# A minibinder against a Pseudomonas monooxygenase

Let's begin with the surface the binder covered: a largely hydrophobic patch where helices met strands on an antibiotic biosynthesis monooxygenase from Pseudomonas.

Here is the target: MTTHHLAYVRACRGRSTQLGAYLRDLQEPVARLPGCLAFNVEPLPGGVWRLQGSWESLAARQRFFTAPLLQEMFSGLLRDGLLGSLECQSDEHG

And here is the starting minibinder, 75 residues long: SEEQAKRGLDELKENLERVESSDKSIDSVTYGYARIILRAAIRLVESGEYSEDVVERARRVIRVAERIIRKAEAQ

Here is the predicted structure of the unmutated complex.
């Protein structure tokens, strides 16, 4: 069952470009993960970045959250003080 | 810088507190990111590379991330 998620990641003040560089570096590696149908990173107004993922199944999406590349990216975000907020949505119906 | 790391950790903690206090249940995407943030904050603390001010702020993030995870697992 195809499933989707959205995440809205906000940079700390003045850091949106640096945050975006980290996030954009995820696009190709995440798109190559098993079960990933699409993964897009888009800038929005106000220093916000929208992450949009489409997955073949819920299991494929949950494996993304255990991927070492995502863990390493978040470690960098916290180390460099780039991540200010994160809000998420999913299509849990299916 | 340490000042930037401290500001980032404070903002993130406040964001996570808003997620925790929401009337909405914790969805599986939020659960996934909370676990990643928890592990990243733990690595920051365990690195030994930061002042006690930064470490204390990271511990605050750890505590709220743990509460979100427990809330998700209880639903």
């Amino acid at each position: 069952m195809t499933t989707h998620h959205l995440a809205y990641v906000r940079a700390c003040r003045g850091r949106s470009t640096q945050l975006g560089a980290y996030l954009r570096d995820l696009q190709e590696p995440v798109a190559r993960l098993p079960g990933c149908l699409a993964f897009n990173v888009e800038p929005l107004p106000g220093g916000v970045w929208r992450l949009q993922g489409s997955w073949e199944s819920l299991a494929a999406r949950q494996r993304f959250f255990t991927a070492p590349l995502l863990q390493e990216m978040f470690s960098g975000l916290l180390r460099d003080g780039l991540l200010g907020s994160l809000e998420c949505q999913s299509d849990e119906h299916g | 810088s340490e000042e930037q790391a401290k500001r980032g950790l404070d903002e993130l903690k406040e964001n996570l507190e808003r997620v925790e206090s929401s009337d909405k249940s914790i969805d599986s995407v939020t659960y996934g990111y909370a676990r990643i943030i928890l592990r990243a904050a733990i690595r920051l603390v365990e690195s030994g590379e930061y002042s006690e001010d930064v470490v204390e702020r990271a511990r605050r993030v750890i505590r709220v991330a743990e509460r979100i995870i427990r809330k998700a697992e209880a639903q």

Every structure and binding outcome was computed, and none was measured.

The binder's first helix ran past the target's C12 and its stretch from G81 to L86. The second lay across the target's F65, F74 and C88. Each design added swaps to the best sequence so far, which I'll call the incumbent. Swaps always refer to the binder.

## A5V/A40K

Under A5V/A40K, predicted affinity moved downward. In the binder's second helix, A40 had rested against the target's F74, whereas lysine lay against target Q71 and S75, and the pose shifted. V5, in the first helix, found no lasting contact. A long, charged side chain may have been awkward beside that aromatic ring, though the swaps weren't separated.

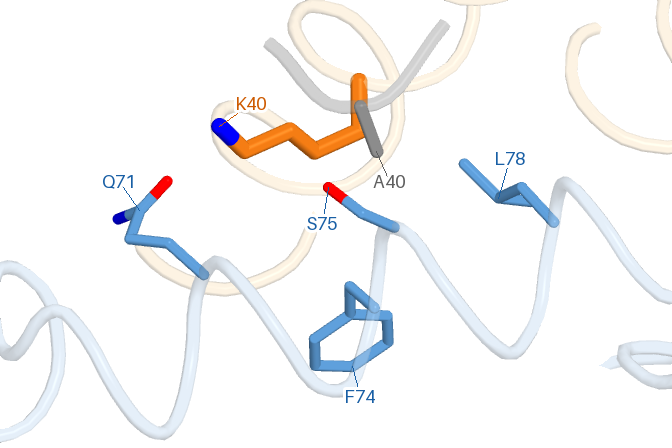
A40K near target Q71, F74 and S75, with the old side chain gray, the new one orange and target residues blue. Dashes in these pictures mark polar contacts in a single prediction; the description keeps to bonds found in a majority of the models.

## E11Y/L12M

So, E11Y/L12M versus the incumbent: the variant was predicted to bind far more weakly. In the first helix, tyrosine kept the glutamate's contacts with target C12 and G84. The binder's L12, however, had touched target L78 and L83 and made a backbone hydrogen bond to G84, and methionine retained only L83. I'd suspect that hydrophobicity alone wasn't enough here.

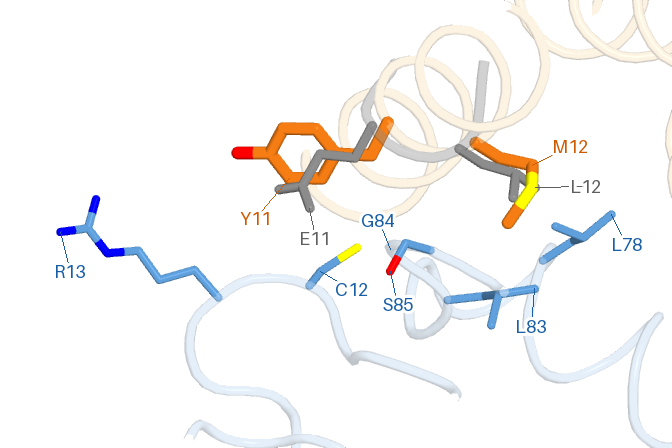
E11Y/L12M beside target C12, L78, L83 and G84.

## L12R/N15S

When L12R/N15S was applied, computed binding went sharply down. Arginine still reached target L83 and G84 and added S85, but it lost L78 and brought a charge to a greasy spot. A turn along the helix, serine gave up the asparagine's hydrogen bond to the backbone of target L86. Either loss could have contributed.

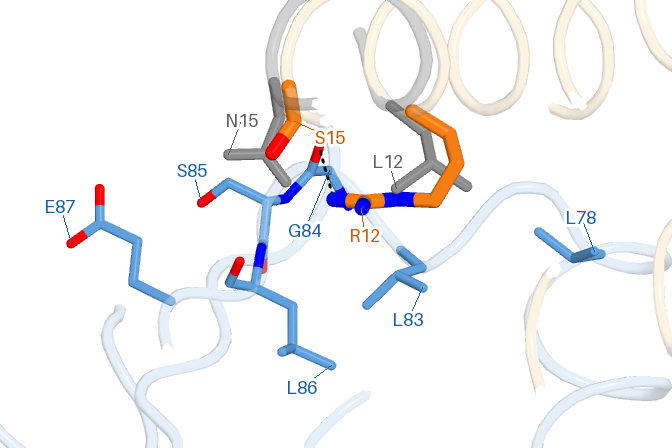
L12R/N15S beside target L78, L83, G84, S85 and L86.

## A5F/V29L

With A5F/V29L, binding held steady, per the model, and the incumbent stayed. Phenylalanine settled against target R79 and G81, which alanine had only brushed. Early in the second helix, leucine met the same target residues as valine: H5, R61, F65, C88 and S90. That site apparently had room for a slightly larger hydrophobic group.

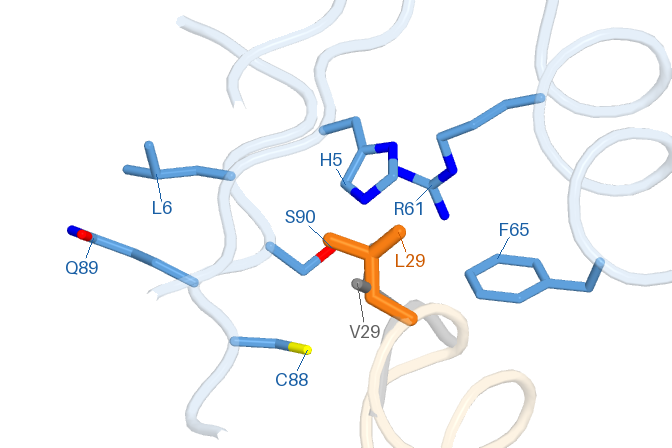
V29L among target H5, R61, F65, C88 and S90.

## E11K/A40G

The E11K/A40G variant was expected to associate less readily than the incumbent. Lysine left target C12 and G84, glycine lost alanine's contact with target F74, and the pose moved. Glycine also tends to destabilize helices. Both replacements of the binder's A40 had now accompanied a decline, hinting that a small nonpolar side chain suited it.

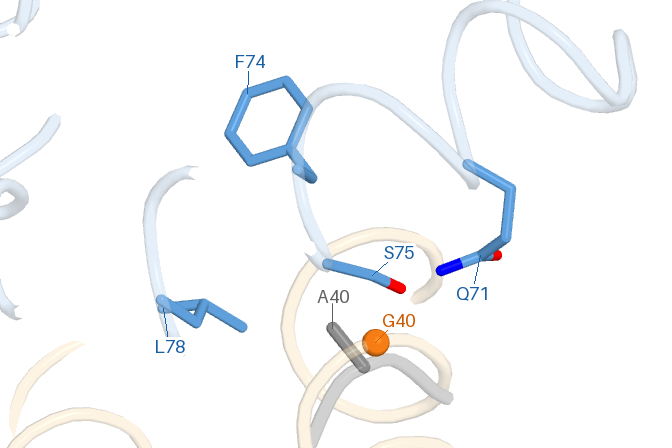
A40G near target Q71, F74, S75 and L78.

## L9M/E11R

Following L9M/E11R, the modelled complex showed essentially unchanged binding, so neither swap was kept. In the first helix, methionine only grazed target L78, which leucine had pressed against. Arginine held on to target C12 but not G84. Notice that even a charge reversal was tolerated at binder position 11.

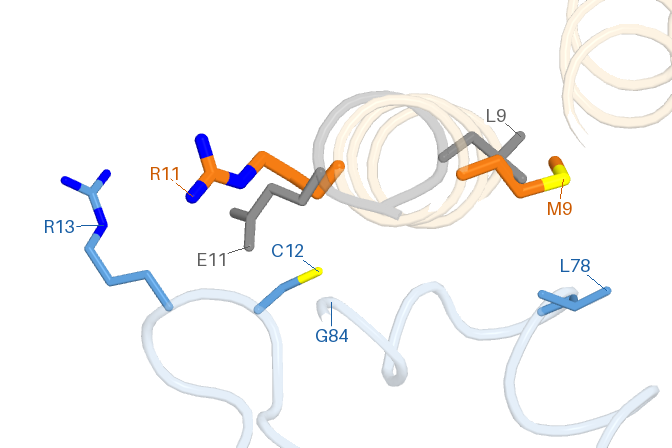
L9M/E11R beside target C12, L78 and G84.

## N15A/Y33K

Under N15A/Y33K, predicted affinity fell steeply. The binder couldn't be placed reliably, so I can only describe what was removed. Alanine could not supply the asparagine's hydrogen bond to target L86. The tyrosine, in the second helix, had nestled among target A7, F65, F74, L86 and C88, plausibly a poor home for a charged lysine.

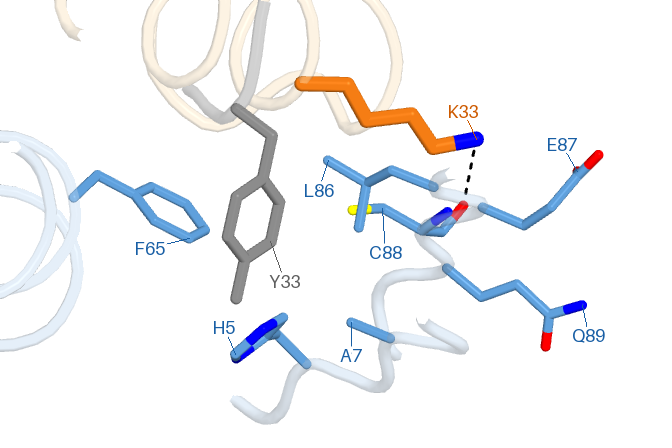
Y33K with target H5, A7, F65, L86 and C88.

## L12N/R39Y

Next, L12N/R39Y versus the incumbent: predicted binding was much weaker. In the second helix, tyrosine lay against target Q71 just as arginine had. Asparagine made a hydrogen bond to the backbone of target L83, but lost the leucine's links to target L78 and G84. A new polar bond seemingly couldn't replace the leucine's fit.

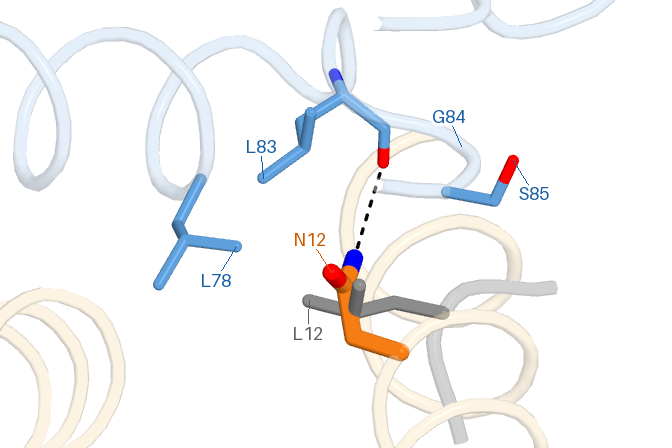
L12N beside target L78, L83 and G84.

## E11R/Y33F

Once E11R/Y33F was applied, computed binding went down. The pose shifted and arginine had no stable partner on the target. Phenylalanine kept all the tyrosine's neighbors and added target H5. Since E11R had been tolerated earlier, I'd suspect the missing hydroxyl, although the ring's contacts didn't explain the decline.

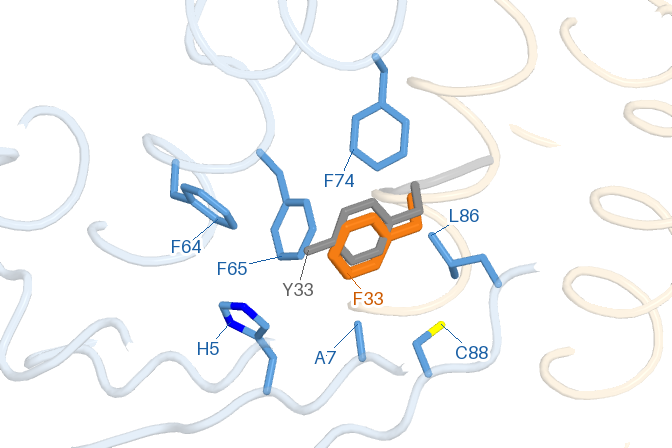
Y33F among target H5, A7, F65, F74, L86 and C88.

## G8A/G32Q

With G8A/G32Q, binding rose, per the model, and this design became the incumbent. In the second helix, glycine had scarcely reached target F65; glutamine leaned on it and hydrogen-bonded to target Q62. In the first, a faint touch gave way to no consistent contact. Replacing two glycines may also have steadied the helices. The pose shifted, and the binder's L12 lost its packing against target L78 and L83, so that loss wasn't always costly.

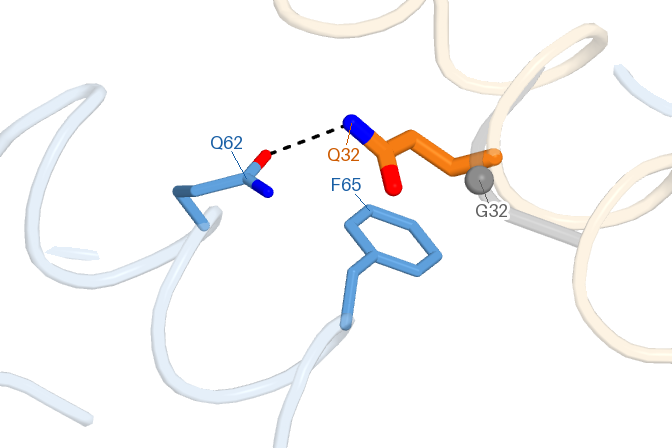
G32Q beside target Q62 and F65.

## A5V/D27L

The A5V/D27L variant was expected to associate more readily than the incumbent, and it took over, carrying all four swaps. In the loop before the binder's second helix, aspartate's backbone hydrogen bond to target R61 gave way to leucine lying against target C88 and Q89. Valine merely skimmed target L78 through G81, while another shift in pose returned the binder's Q4 to target R15 and G81. Covering the strand with a nonpolar group plausibly helped, but I can't assign the credit to one swap.

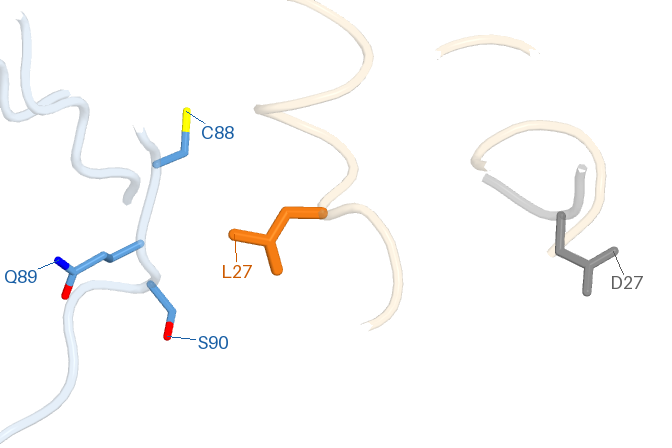
D27L beside target C88, Q89 and S90, with the old binder laid onto the new pose.

## Q4D/Q32W

Following Q4D/Q32W, modelled binding was about the same, and the incumbent remained. Near the binder's N-terminus, aspartate formed a salt bridge with target R15 but surrendered glutamine's hydrogen bond to target G81. Tryptophan spread over target Q62, F65 and T66, without the hydrogen bond to Q62. These looked like even trades.

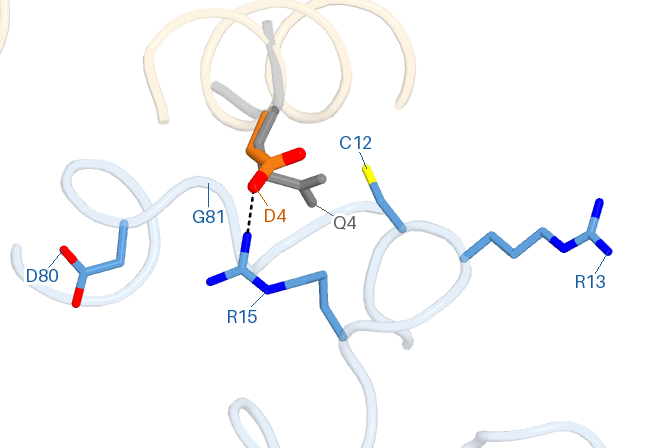
Q4D near target R15 and G81.

## N15M/R43N

Under N15M/R43N, predicted affinity didn't really move, and the swaps were dropped. Methionine lay along target S85 and L86, replacing a hydrogen bond with packing. Late in the second helix, asparagine kept arginine's bond to target S75 but lost its salt bridge with target E72. Neither lost interaction appeared essential, which cast more suspicion on the swaps earlier paired with N15S and N15A.

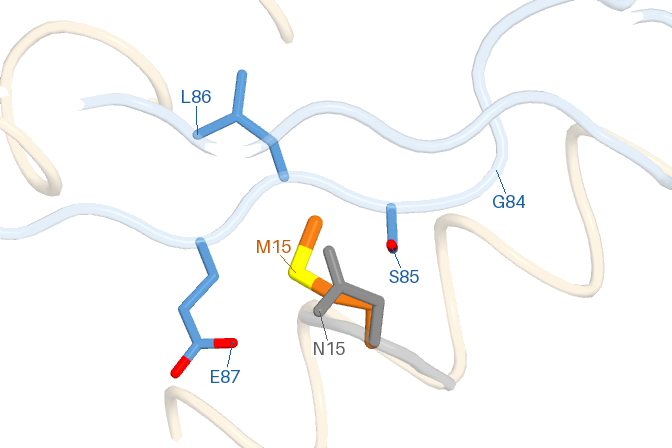
N15M beside target S85 and L86.

## Q32D/Y33N

Now, Q32D/Y33N versus the incumbent: the variant was predicted to bind far less tightly. Aspartate stayed on target F65 but lost the bond to Q62. In the incumbent, the binder's Y33 hydrogen-bonded to target H5. Asparagine lost that bond, along with target A7, F65 and F74, keeping only L86 and C88. It was probably too small and polar for the pocket.

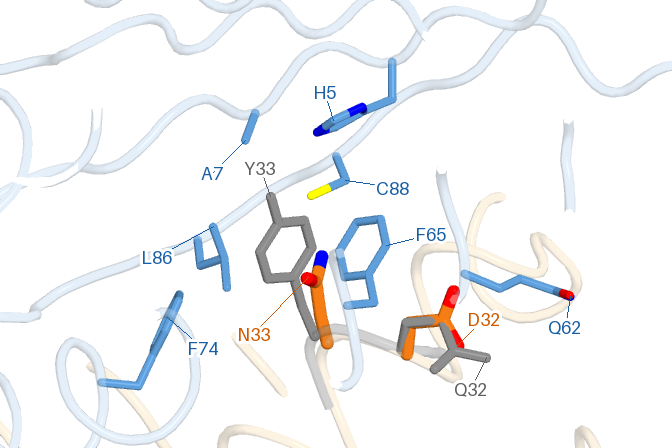
Q32D/Y33N among target H5, A7, Q62, F65, F74, L86 and C88.

## R7Y/R39E

When R7Y/R39E was applied, computed binding stayed flat, leaving the incumbent in place. In the first helix, tyrosine took over arginine's contact with target C12. Glutamate still touched target Q71, though without arginine's hydrogen bond. Neither site seemed to need a positive charge.

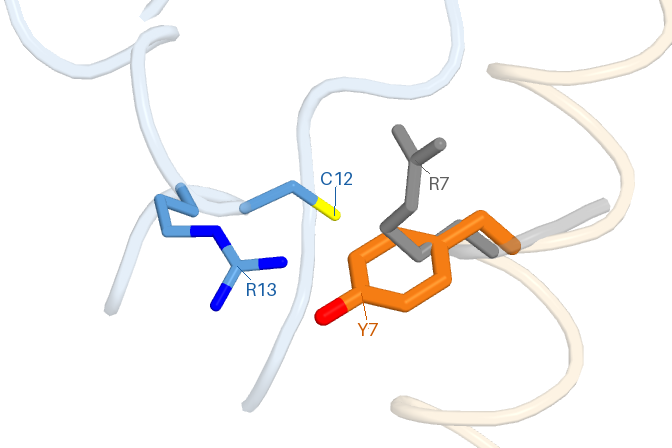
R7Y beside target C12 and R13.

## L12A/Y33F

With L12A/Y33F, binding dropped heavily, per the model. Alanine lost the leucine's hold on target L83 and G84. Phenylalanine kept target F65, F74, L86 and C88, but lost A7 and, lacking a hydroxyl, the hydrogen bond to H5. Both helices may have been loosened at once.

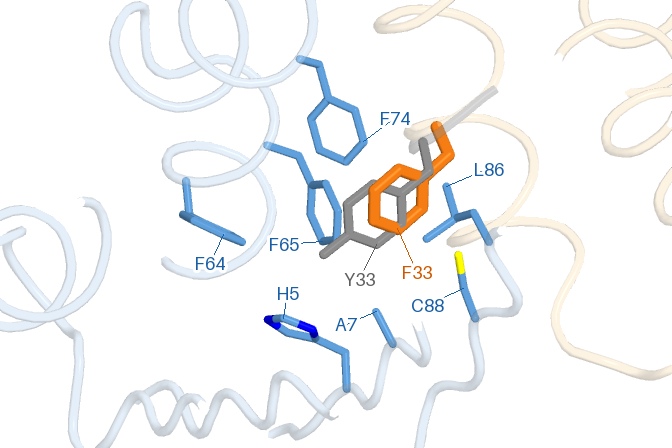
Y33F among target H5, A7, F65, F74, L86 and C88.

## E11G/I37L

The E11G/I37L variant was expected to associate about as readily as the incumbent, and wasn't adopted. Glycine left target C12 and barely met G84, again suggesting that the glutamate was dispensable. In the second helix, leucine kept isoleucine's contact with target F74 while losing L83.

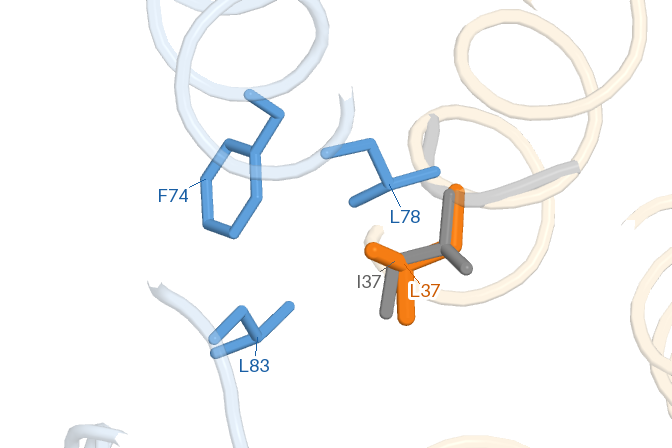
I37L beside target F74, L78 and L83.

## The resulting binder

The best design overall combined A5V/G8A/D27L/G32Q. It had a confidently modelled interface and was predicted to bind far better than the starting binder.

Here is its sequence: SEEQVKRALDELKENLERVESSDKSILSVTYQYARIILRAAIRLVESGEYSEDVVERARRVIRVAERIIRKAEAQ

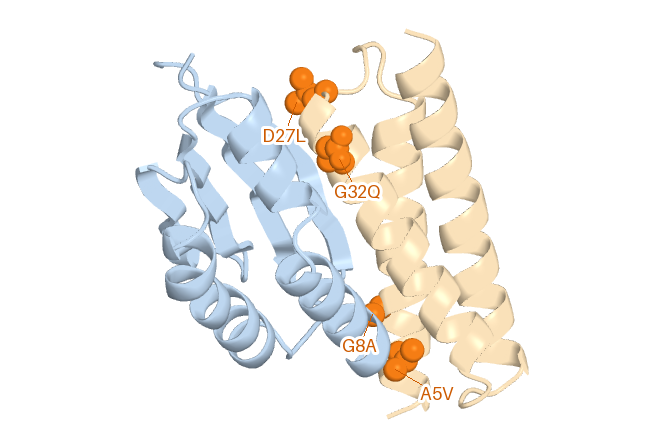
The final complex, with the target pale blue, the binder pale orange and side chains that differ from the start as orange spheres.

## What this target wanted

So what did the predictions favor? Above all, they favored the binder's L12 against target L83 and G84, and its Y33 in the hydrophobic pocket, bonded to target H5. Every design that replaced either fared worse, even with similar side chains, although each also carried a second swap.

Around those anchors, they favored aliphatic side chains at binder positions 29 and 37, with the untested I36 and L44 extending the cover, and a small alanine at 40. The gains came in pairs: alanine at 8 with glutamine at 32, where tryptophan was also tolerated, then valine at 5 with leucine at 27. Binder positions 4, 7, 11, 15, 39 and 43 each accepted different chemistry in at least one design.

The predictions argued against shrinking either anchor or making it charged or more polar, against removing the tyrosine's hydroxyl, and, more tentatively, against lysine or glycine at binder position 40.